The target is the nucleoid-associated protein KVU_0418.

Target sequence: MFKGMGGLGDMAKMMKTAQDMQEKMQRLQEDLENTVVEGQSGAGLVRVSVTAKGEIRALSIDPSILVASEKEVVEDLILAAIRDGQSRAAERSAQETRRMADGLGLPPDFKLPF

Starting antibody Fv, numbered sequentially along each chain: VH: QVQLQQPGSELVRPGASVKLSCKASGYNLTDQLEHWVKQRPGQGLEWIGNIYPRRDKINYNEKFKRKATLTVDTSSNTAYMELSSLTSEDSAVYFCTVFALLYWGQGTSVTVSS VL: DVVMTQTPLSLPVSLGDQASISCRSSQSLVDSGGNNYLHWYLQKPGQSPKLLIYKASNRESGVPDRFSGSGSGTDFTLKISRVEAEDLGVYFCSQDLQTSITFGGGTKLEIK

Structure prediction before any mutation:
Amino acid sequence: MFKGMGGLGDMAKMMKTAQDMQEKMQRLQEDLENTVVEGQSGAGLVRVSVTAKGEIRALSIDPSILVASEKEVVEDLILAAIRDGQSRAAERSAQETRRMADGLGLPPDFKLPF
Amino acid sequence: QVQLQQPGSELVRPGASVKLSCKASGYNLTDQLEHWVKQRPGQGLEWIGNIYPRRDKINYNEKFKRKATLTVDTSSNTAYMELSSLTSEDSAVYFCTVFALLYWGQGTSVTVSS
Amino acid sequence: DVVMTQTPLSLPVSLGDQASISCRSSQSLVDSGGNNYLHWYLQKPGQSPKLLIYKASNRESGVPDRFSGSGSGTDFTLKISRVEAEDLGVYFCSQDLQTSITFGGGTKLEIK
């Protein structure tokens, strides 16, 4: 692509392409920070909100199971909901990253630097 | 949808044993405390015990420690209770229940014939 | 074990009446956080028990607001403000503060 670059027009095209990539990368980061997925466990009685960047934002537990005799079960359900939410966040992040890479014309196996 | 499926009735001889089943759907039995409750005709409810397969924990009401044996089959998502040395006092409806006694099976009526 | 004593054993009513059921425990059911581990169930004829009230005063999802629970420590009350035909059956209190769960003896709500 840069073969034969010898004029100001070729340099201007390369600079515009670099600016387009930078803008799309910034958009991706903003989109991932603002995208929330939900993990769950215990037939939906425990729920966790996770951003596509992996930040845990919220935990919700149905109060009917918050009893002393169920303590160990609730602890295990929280961990399971977190694992589910993080898995869904990673899937969503990979999907959005692939969508941006396709828009830039990058090969499917190209790894972005972040 | 959480559901617990139990056979409707069992007829057994005095001195024999019976193994009652409780097939769970809508959740993974491994991840919950599964409880068993006895109800004799014209009498109240008695908690028999519970089993938590994920942590290999079984708790019995002292009254039932030598009467009941709780097991699970995780491949079929089914909990079992075996009652031994049956007498007329064991004639009752036996329920399985889960999620801090929120969801209940329909119960199995056990009749110990004289 | 925690002994749970319910009164009355039988409560005949007319439809539309207010009903009140008492449950007393042999030891306090409140934890260090102020929660009372006392629950109320209704068992209709031929059915399994169904949760009505958890932790003394909280209605389970789908339970009509004519049901209310109150009390703390060792004395608890379930009230039905206007009894309907669907409310007939046996009411049980339970405790699960301890690993060994115990139930009250039941109160049969029936038509006079």

All structures and binding outcomes described here are computational predictions, and none has been measured.

The first design combines heavy D31M, heavy Q32W and light Y37L, and the modelled interaction is essentially unchanged. In CDR-H1, methionine rests against target L77, and tryptophan covers target G42, L45, I65, V73 and L77, where the original residues only grazed the surface. In CDR-L1, leucine keeps target V67 and adds A68. However, heavy F99 loses target G42 and I65, so the tryptophan may partly be taking over surface that was already covered. The starting sequence remains the working design.

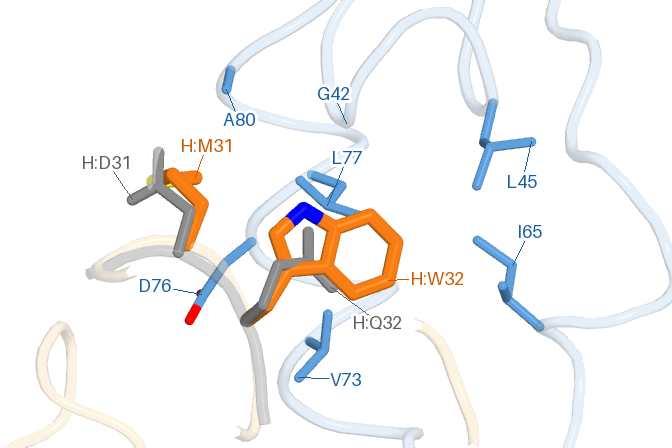
Heavy Q32W and D31M beside target G42, L45, I65, V73, D76, L77 and A80, with old side chains in gray, new ones in orange and target residues in blue. In every panel, a dashed line is a polar contact in that particular model; some don't hold up in repeat predictions, and the text doesn't count them.

Light H39M, in CDR-L1, is predicted to boost binding. Histidine and methionine both merely brush target V67, but light D96 in CDR-L3 gains hydrogen bonds to the backbone of target A68 and to the backbone and side chain of S69. The benefit therefore seems indirect, perhaps through better seating of this target loop against the light chain. The edit enters the working design.

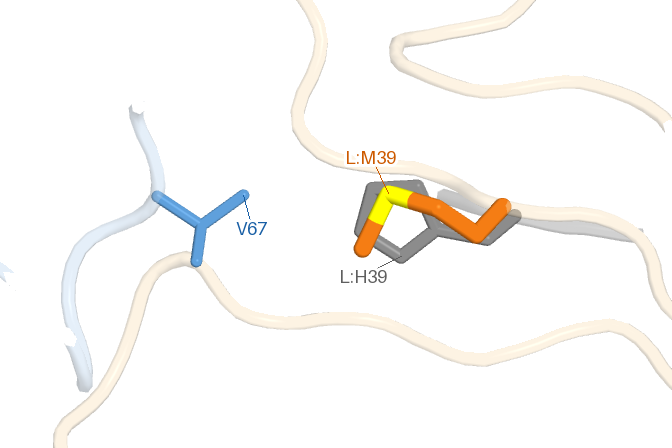
Light H39M next to target V67.

Heavy L33K has a neutral predicted effect. The CDR-H1 leucine lies against target S69 and E70, whereas lysine hydrogen-bonds to the S69 backbone, forms a salt bridge with E72 and contacts V73. Meanwhile, heavy R55 loses its salt bridge to target E72, and heavy K57 its packing there, which suggests that the carboxylate largely exchanges one partner for another. The edit is not retained.

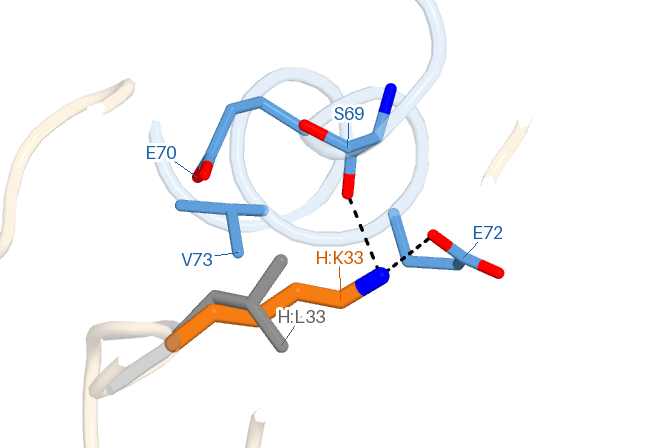
Heavy L33K among target S69, E70, E72 and V73.

With heavy D31V, heavy F99H and light D96N, the modelled interaction gets much weaker. The complex cannot be placed reliably, so only the former contacts can be described. Heavy F99, in CDR-H3, covers target G42, A43 and L45, a nonpolar patch that probably suits histidine less well, and light D96 holds target A68 and S69 through hydrogen bonds. Either change could matter, as could the valine, and all three edits are discarded.

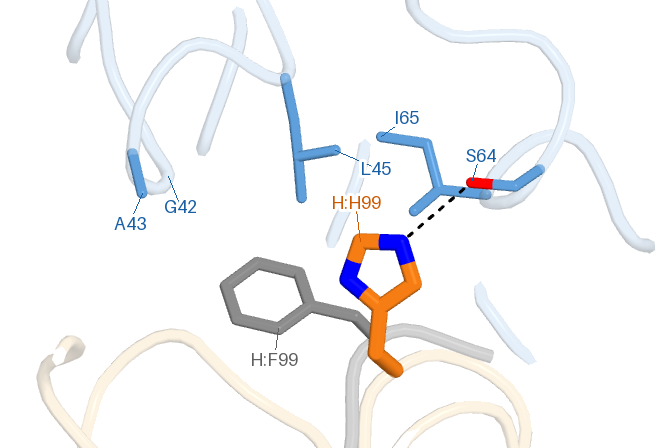
Heavy F99H with target G42, A43, L45, S64 and I65.

The CDR-H1 combination of heavy D31Y, Q32S and L33K is computed to be favorable. Tyrosine lies against target D76, replacing an aspartate that made little contact, and serine only skims target V73. Lysine again engages target S69, E72 and V73, at the same cost to heavy R55 and K57. Since the lysine alone was neutral, the gain appears to require one or both neighboring edits; removing a negative charge near an acidic helix is one plausible contribution. All three are carried forward.

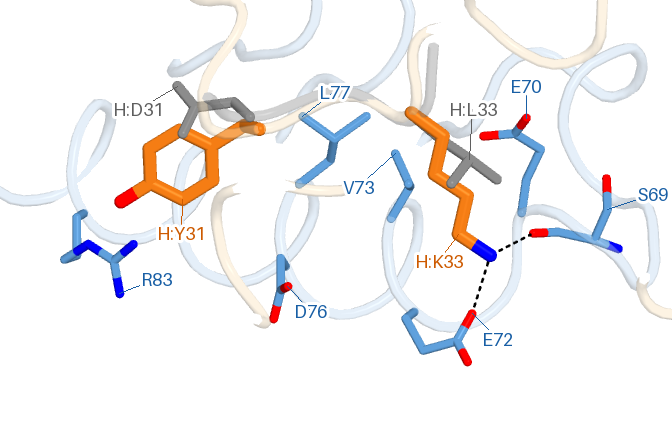
Heavy L33K and D31Y facing target S69, E70, E72, V73, D76, L77 and R83.

Heavy Y52W, R54K and A100R together are predicted to diminish binding sharply. No dependable arrangement of the complex emerges. In the working design, heavy Y52 in CDR-H2 lies across target E72, V73 and D76 and hydrogen-bonds to D76, which heavy R54 also touches. Heavy A100 in CDR-H3 fits against target I65 and E70. Arginine may be too large for that site despite its complementary charge, and tryptophan lacks the tyrosine hydroxyl, but these effects cannot be separated. The working design stands.

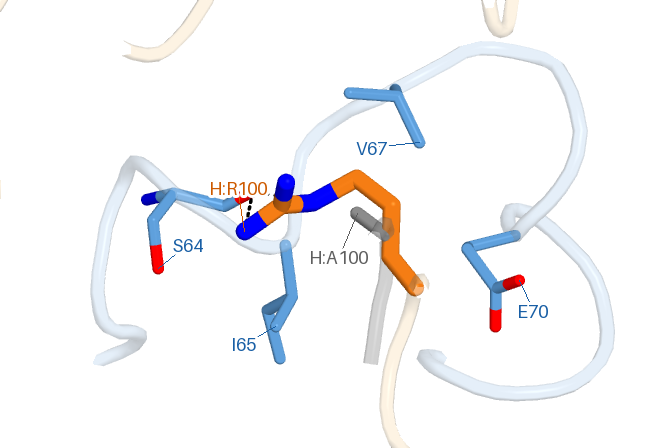
Heavy A100R near target S64, I65, V67 and E70.

For heavy Y27W, heavy F99I and light Y37W, the predicted effect is strongly negative. Both tryptophans add contacts, the heavy one with target G42, A43, L45 and L77 and the light one with target L66 and A68. Isoleucine keeps target L45 but gives up G42. Elsewhere, heavy H35 loses its hydrogen bond to target E70, and heavy Y52 and A100 lose packing against target D76 and I65, respectively. The larger rings may gain peripheral surface at the expense of the central fit. None of these edits is kept.

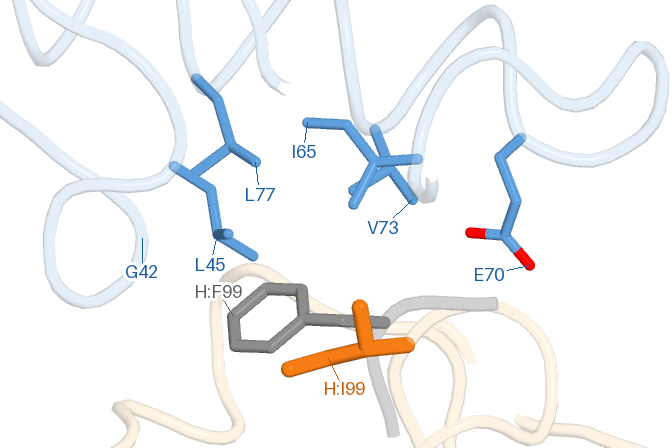
Heavy F99I with target G42, L45, I65, E70, V73 and L77.

When heavy L29F, light E60Y and light S100T are introduced, the modelled interaction gets stronger. Light E60, in CDR-L2, places a negative charge close to target D62; tyrosine removes that repulsion, hydrogen-bonds to D62 and rests on S64. The other two positions have no consistent target contact before or after. In addition, heavy Y31 gains target L77 and a hydrogen bond to R83, and heavy R54 forms a salt bridge with target D76. Charge relief is the most direct explanation, although the other edits may help by shaping their loops. The working design takes all three.

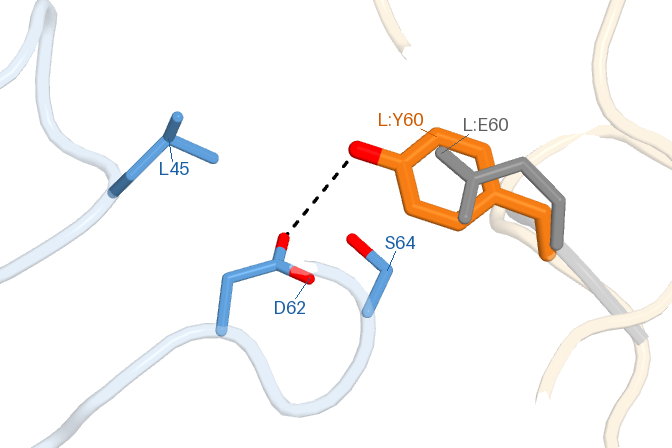
Light E60Y beside target L45, D62 and S64.

A design carrying heavy R54V, light Y37P and light Y54M is computed to be unfavorable. Valine cannot keep the salt bridge to target D76, and proline scarcely reaches target V67, whereas the framework methionine preserves contact with target P63 and S64. Heavy Y31 also loses its hold on target L77, A80 and R83. Any benefit of removing an arginine from near target R83 is apparently outweighed, and the edits are dropped.

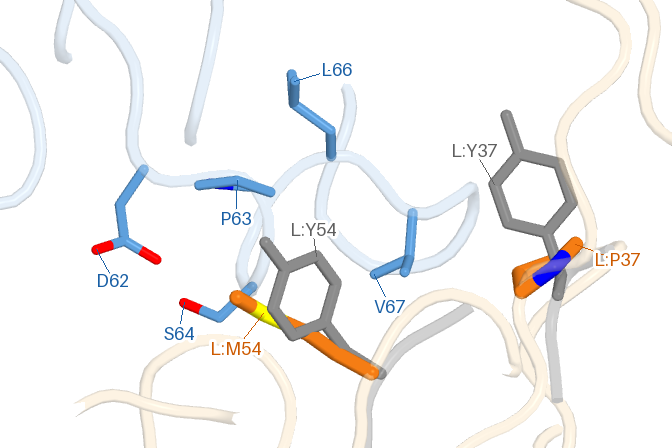
Light Y54M and Y37P along target D62, P63, S64, L66 and V67.

Heavy K33R, light M39H and light D96N are jointly predicted to diminish binding. Arginine pairs with both target E70 and E72 but loses the hydrogen bond to the S69 backbone, and heavy A100 loses its backbone bond to target E70. The restored histidine makes no lasting contact, and asparagine retains only target V67, without the hydrogen bonds to A68 and S69. An extra salt bridge seems a poor exchange for this network around the target loop, so the working design is unchanged.

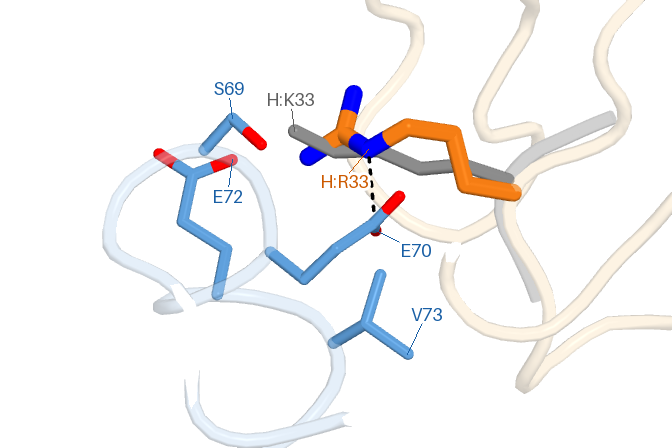
Heavy K33R among target S69, E70, E72 and V73.

The single edit heavy G26I makes the modelled interaction weaker. This CDR-H1 glycine lies at the margin of target A43, and isoleucine finds no stable partner. Heavy K33 and light M39 actually gain packing, so the contacts do not explain the result. The loop may need a backbone conformation that glycine adopts more easily, and glycine stays.

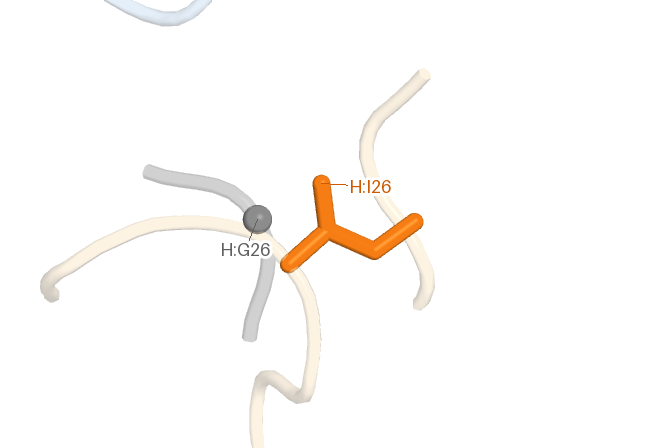
Heavy G26I, with no target residue near enough to be drawn.

Light K55L leaves predicted binding about where it was. The CDR-L2 lysine hydrogen-bonds to the backbone of target P63 and L66, whereas leucine only brushes P63, L66 and V67. Light Y60 also loses its hydrogen bond to target D62. These bonds may contribute little net energy, as is common when water can replace them. With no gain, the edit is set aside.

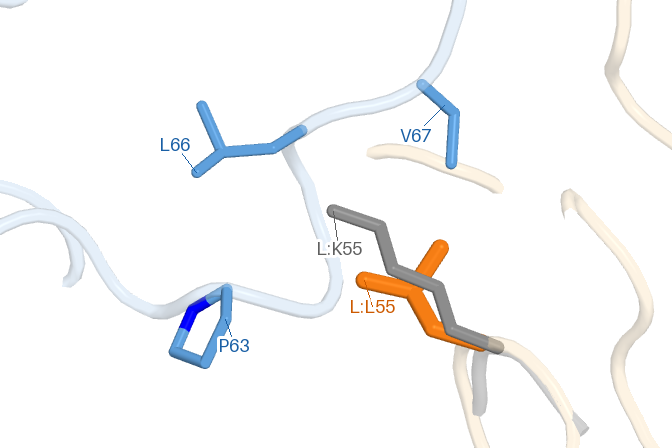
Light K55L near target P63, L66 and V67.

Combining heavy K33Y, H35R and Y52H has a negative predicted effect. Tyrosine touches target E72 and V73 but lacks the salt bridge and backbone hydrogen bond made by lysine. Arginine pairs with target E70 and bonds to S69, while histidine keeps the hydrogen bond to target D76 but loses the broad packing of heavy Y52. Contacts from heavy Y31 and R54 also recede, although heavy N28 gains target G42 and L77. The losses along the helix probably outweigh the new bonds, and the design is not pursued.

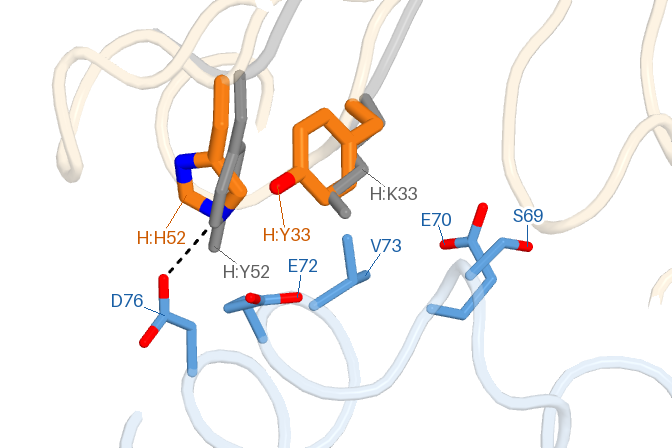
Heavy K33Y and Y52H facing target S69, E70, E72, V73 and D76.

On its own, heavy F99T is computed to be unfavorable. Phenylalanine spans target G42, L45, V73 and L77, while the small, polar threonine makes only glancing contact with L45, I65 and E70. Heavy L102 loses target L45, and the hydrogen bonds from heavy Y31 to target R83 and from light Y60 to target D62 disappear. The ring thus appears both to fill a hydrophobic patch and to steady the wider interface, and it is retained.

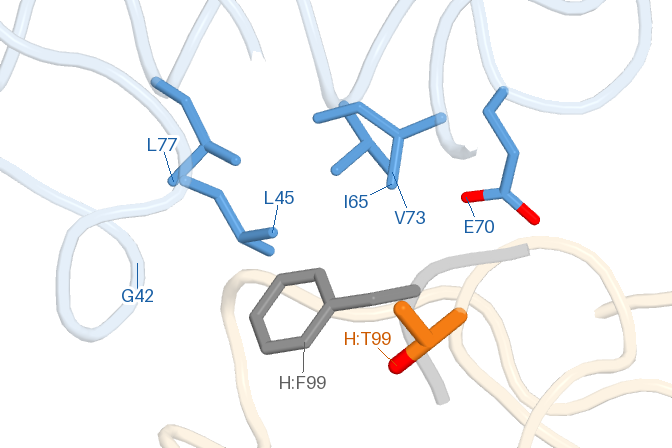
Heavy F99T with target G42, L45, I65, E70, V73 and L77.

After heavy Y31F, R55K and A100Y, the modelled interaction is far weaker. Phenylalanine preserves packing against target D76, L77 and A80 but cannot hydrogen-bond to R83. In CDR-H2, lysine keeps the charge of arginine yet loses the salt bridges to target E75 and D76. The new tyrosine touches target V67 and E70 but forfeits I65 and the backbone bond to E70, and heavy K33 no longer pairs with target E72. Crowding at heavy position 100 would fit both this result and the earlier arginine design, though neither isolates it. The edits are rejected.

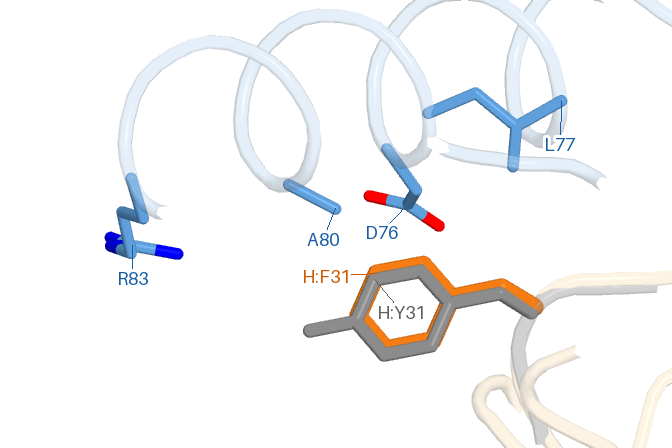
Heavy Y31F beside target D76, L77, A80 and R83.

Light Y60L produces no appreciable change in predicted binding. Leucine gives up both the hydrogen bond to target D62 and the contact with S64. This suggests that whatever light E60Y contributed earlier came more from removing glutamate than from adding tyrosine. The working design keeps the tyrosine.

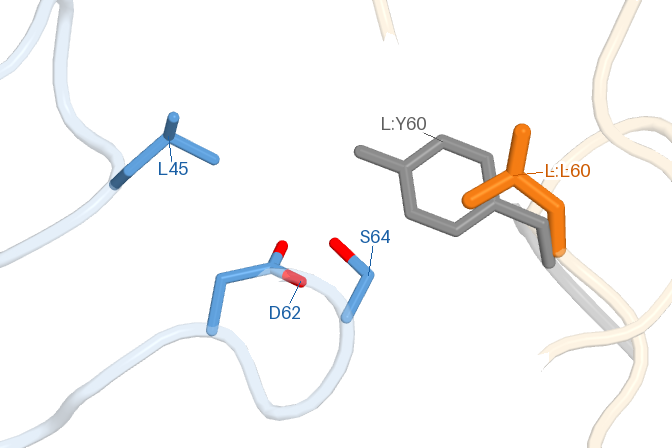
Light Y60L with target L45, D62 and S64.

For light Y37F, the computed effect is neutral. Both rings lie against target V67 and no other contact changes, so the hydroxyl appears dispensable. The edit is not adopted.

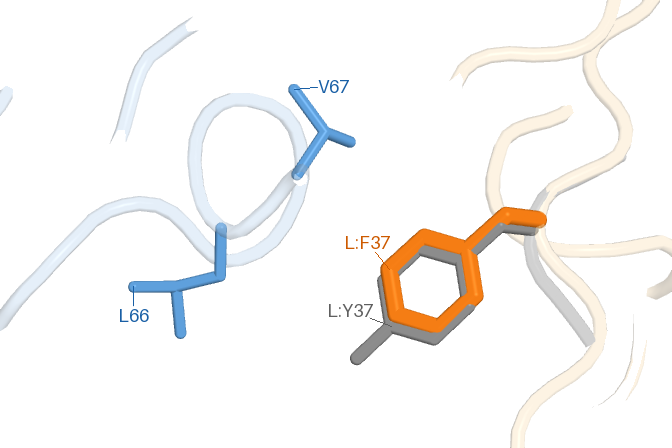
Light Y37F next to target L66 and V67.

The best design overall carries heavy L29F, D31Y, Q32S and L33K with light H39M, E60Y and S100T. It is predicted to bind far better than the starting antibody, and its interface is modelled with confidence.

Final sequence: VH: QVQLQQPGSELVRPGASVKLSCKASGYNFTYSKEHWVKQRPGQGLEWIGNIYPRRDKINYNEKFKRKATLTVDTSSNTAYMELSSLTSEDSAVYFCTVFALLYWGQGTSVTVSS VL: DVVMTQTPLSLPVSLGDQASISCRSSQSLVDSGGNNYLMWYLQKPGQSPKLLIYKASNRYSGVPDRFSGSGSGTDFTLKISRVEAEDLGVYFCSQDLQTTITFGGGTKLEIK

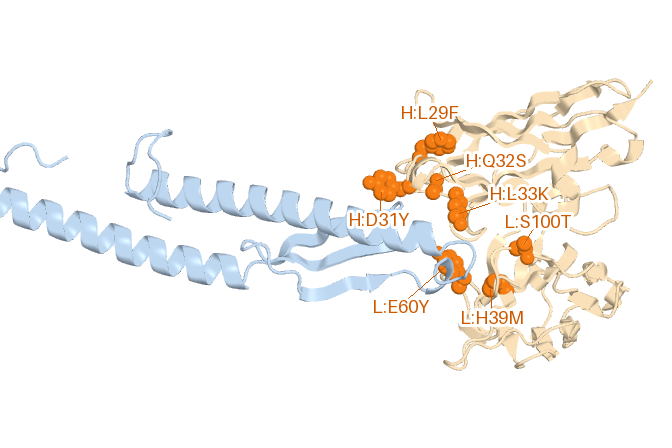
The whole final complex, with the target in pale blue, the binder in pale orange and side chains that differ from the start as orange spheres.

The predictions favor a binder that meets the acidic helix face of target E72, E75 and D76 with positive charges at heavy K33, R54, R55 and K57, and with tyrosines at heavy 31 and 52 that both pack and hydrogen-bond. The neighboring patch of target G42, L45, V73 and L77 is best served by phenylalanine at heavy 99. The target loop from V67 to E70 calls for a close fit, with hydrogen bonds from light D96 and heavy H35, methionine at light 39 and probably a small residue at heavy 100. There is more latitude elsewhere on the light chain, which accepts tyrosine or phenylalanine at 37, lysine or leucine at 55, and tyrosine or leucine at 60.

The same predictions argue against threonine at heavy 99 and isoleucine in place of heavy G26. Less certainly, because the evidence comes from combined edits, they disfavor acidic side chains near target D62 or D76, bulk at heavy 100, asparagine at light 96, and added rings or salt bridges that displace the hydrogen bonds to target A68, S69 and E70.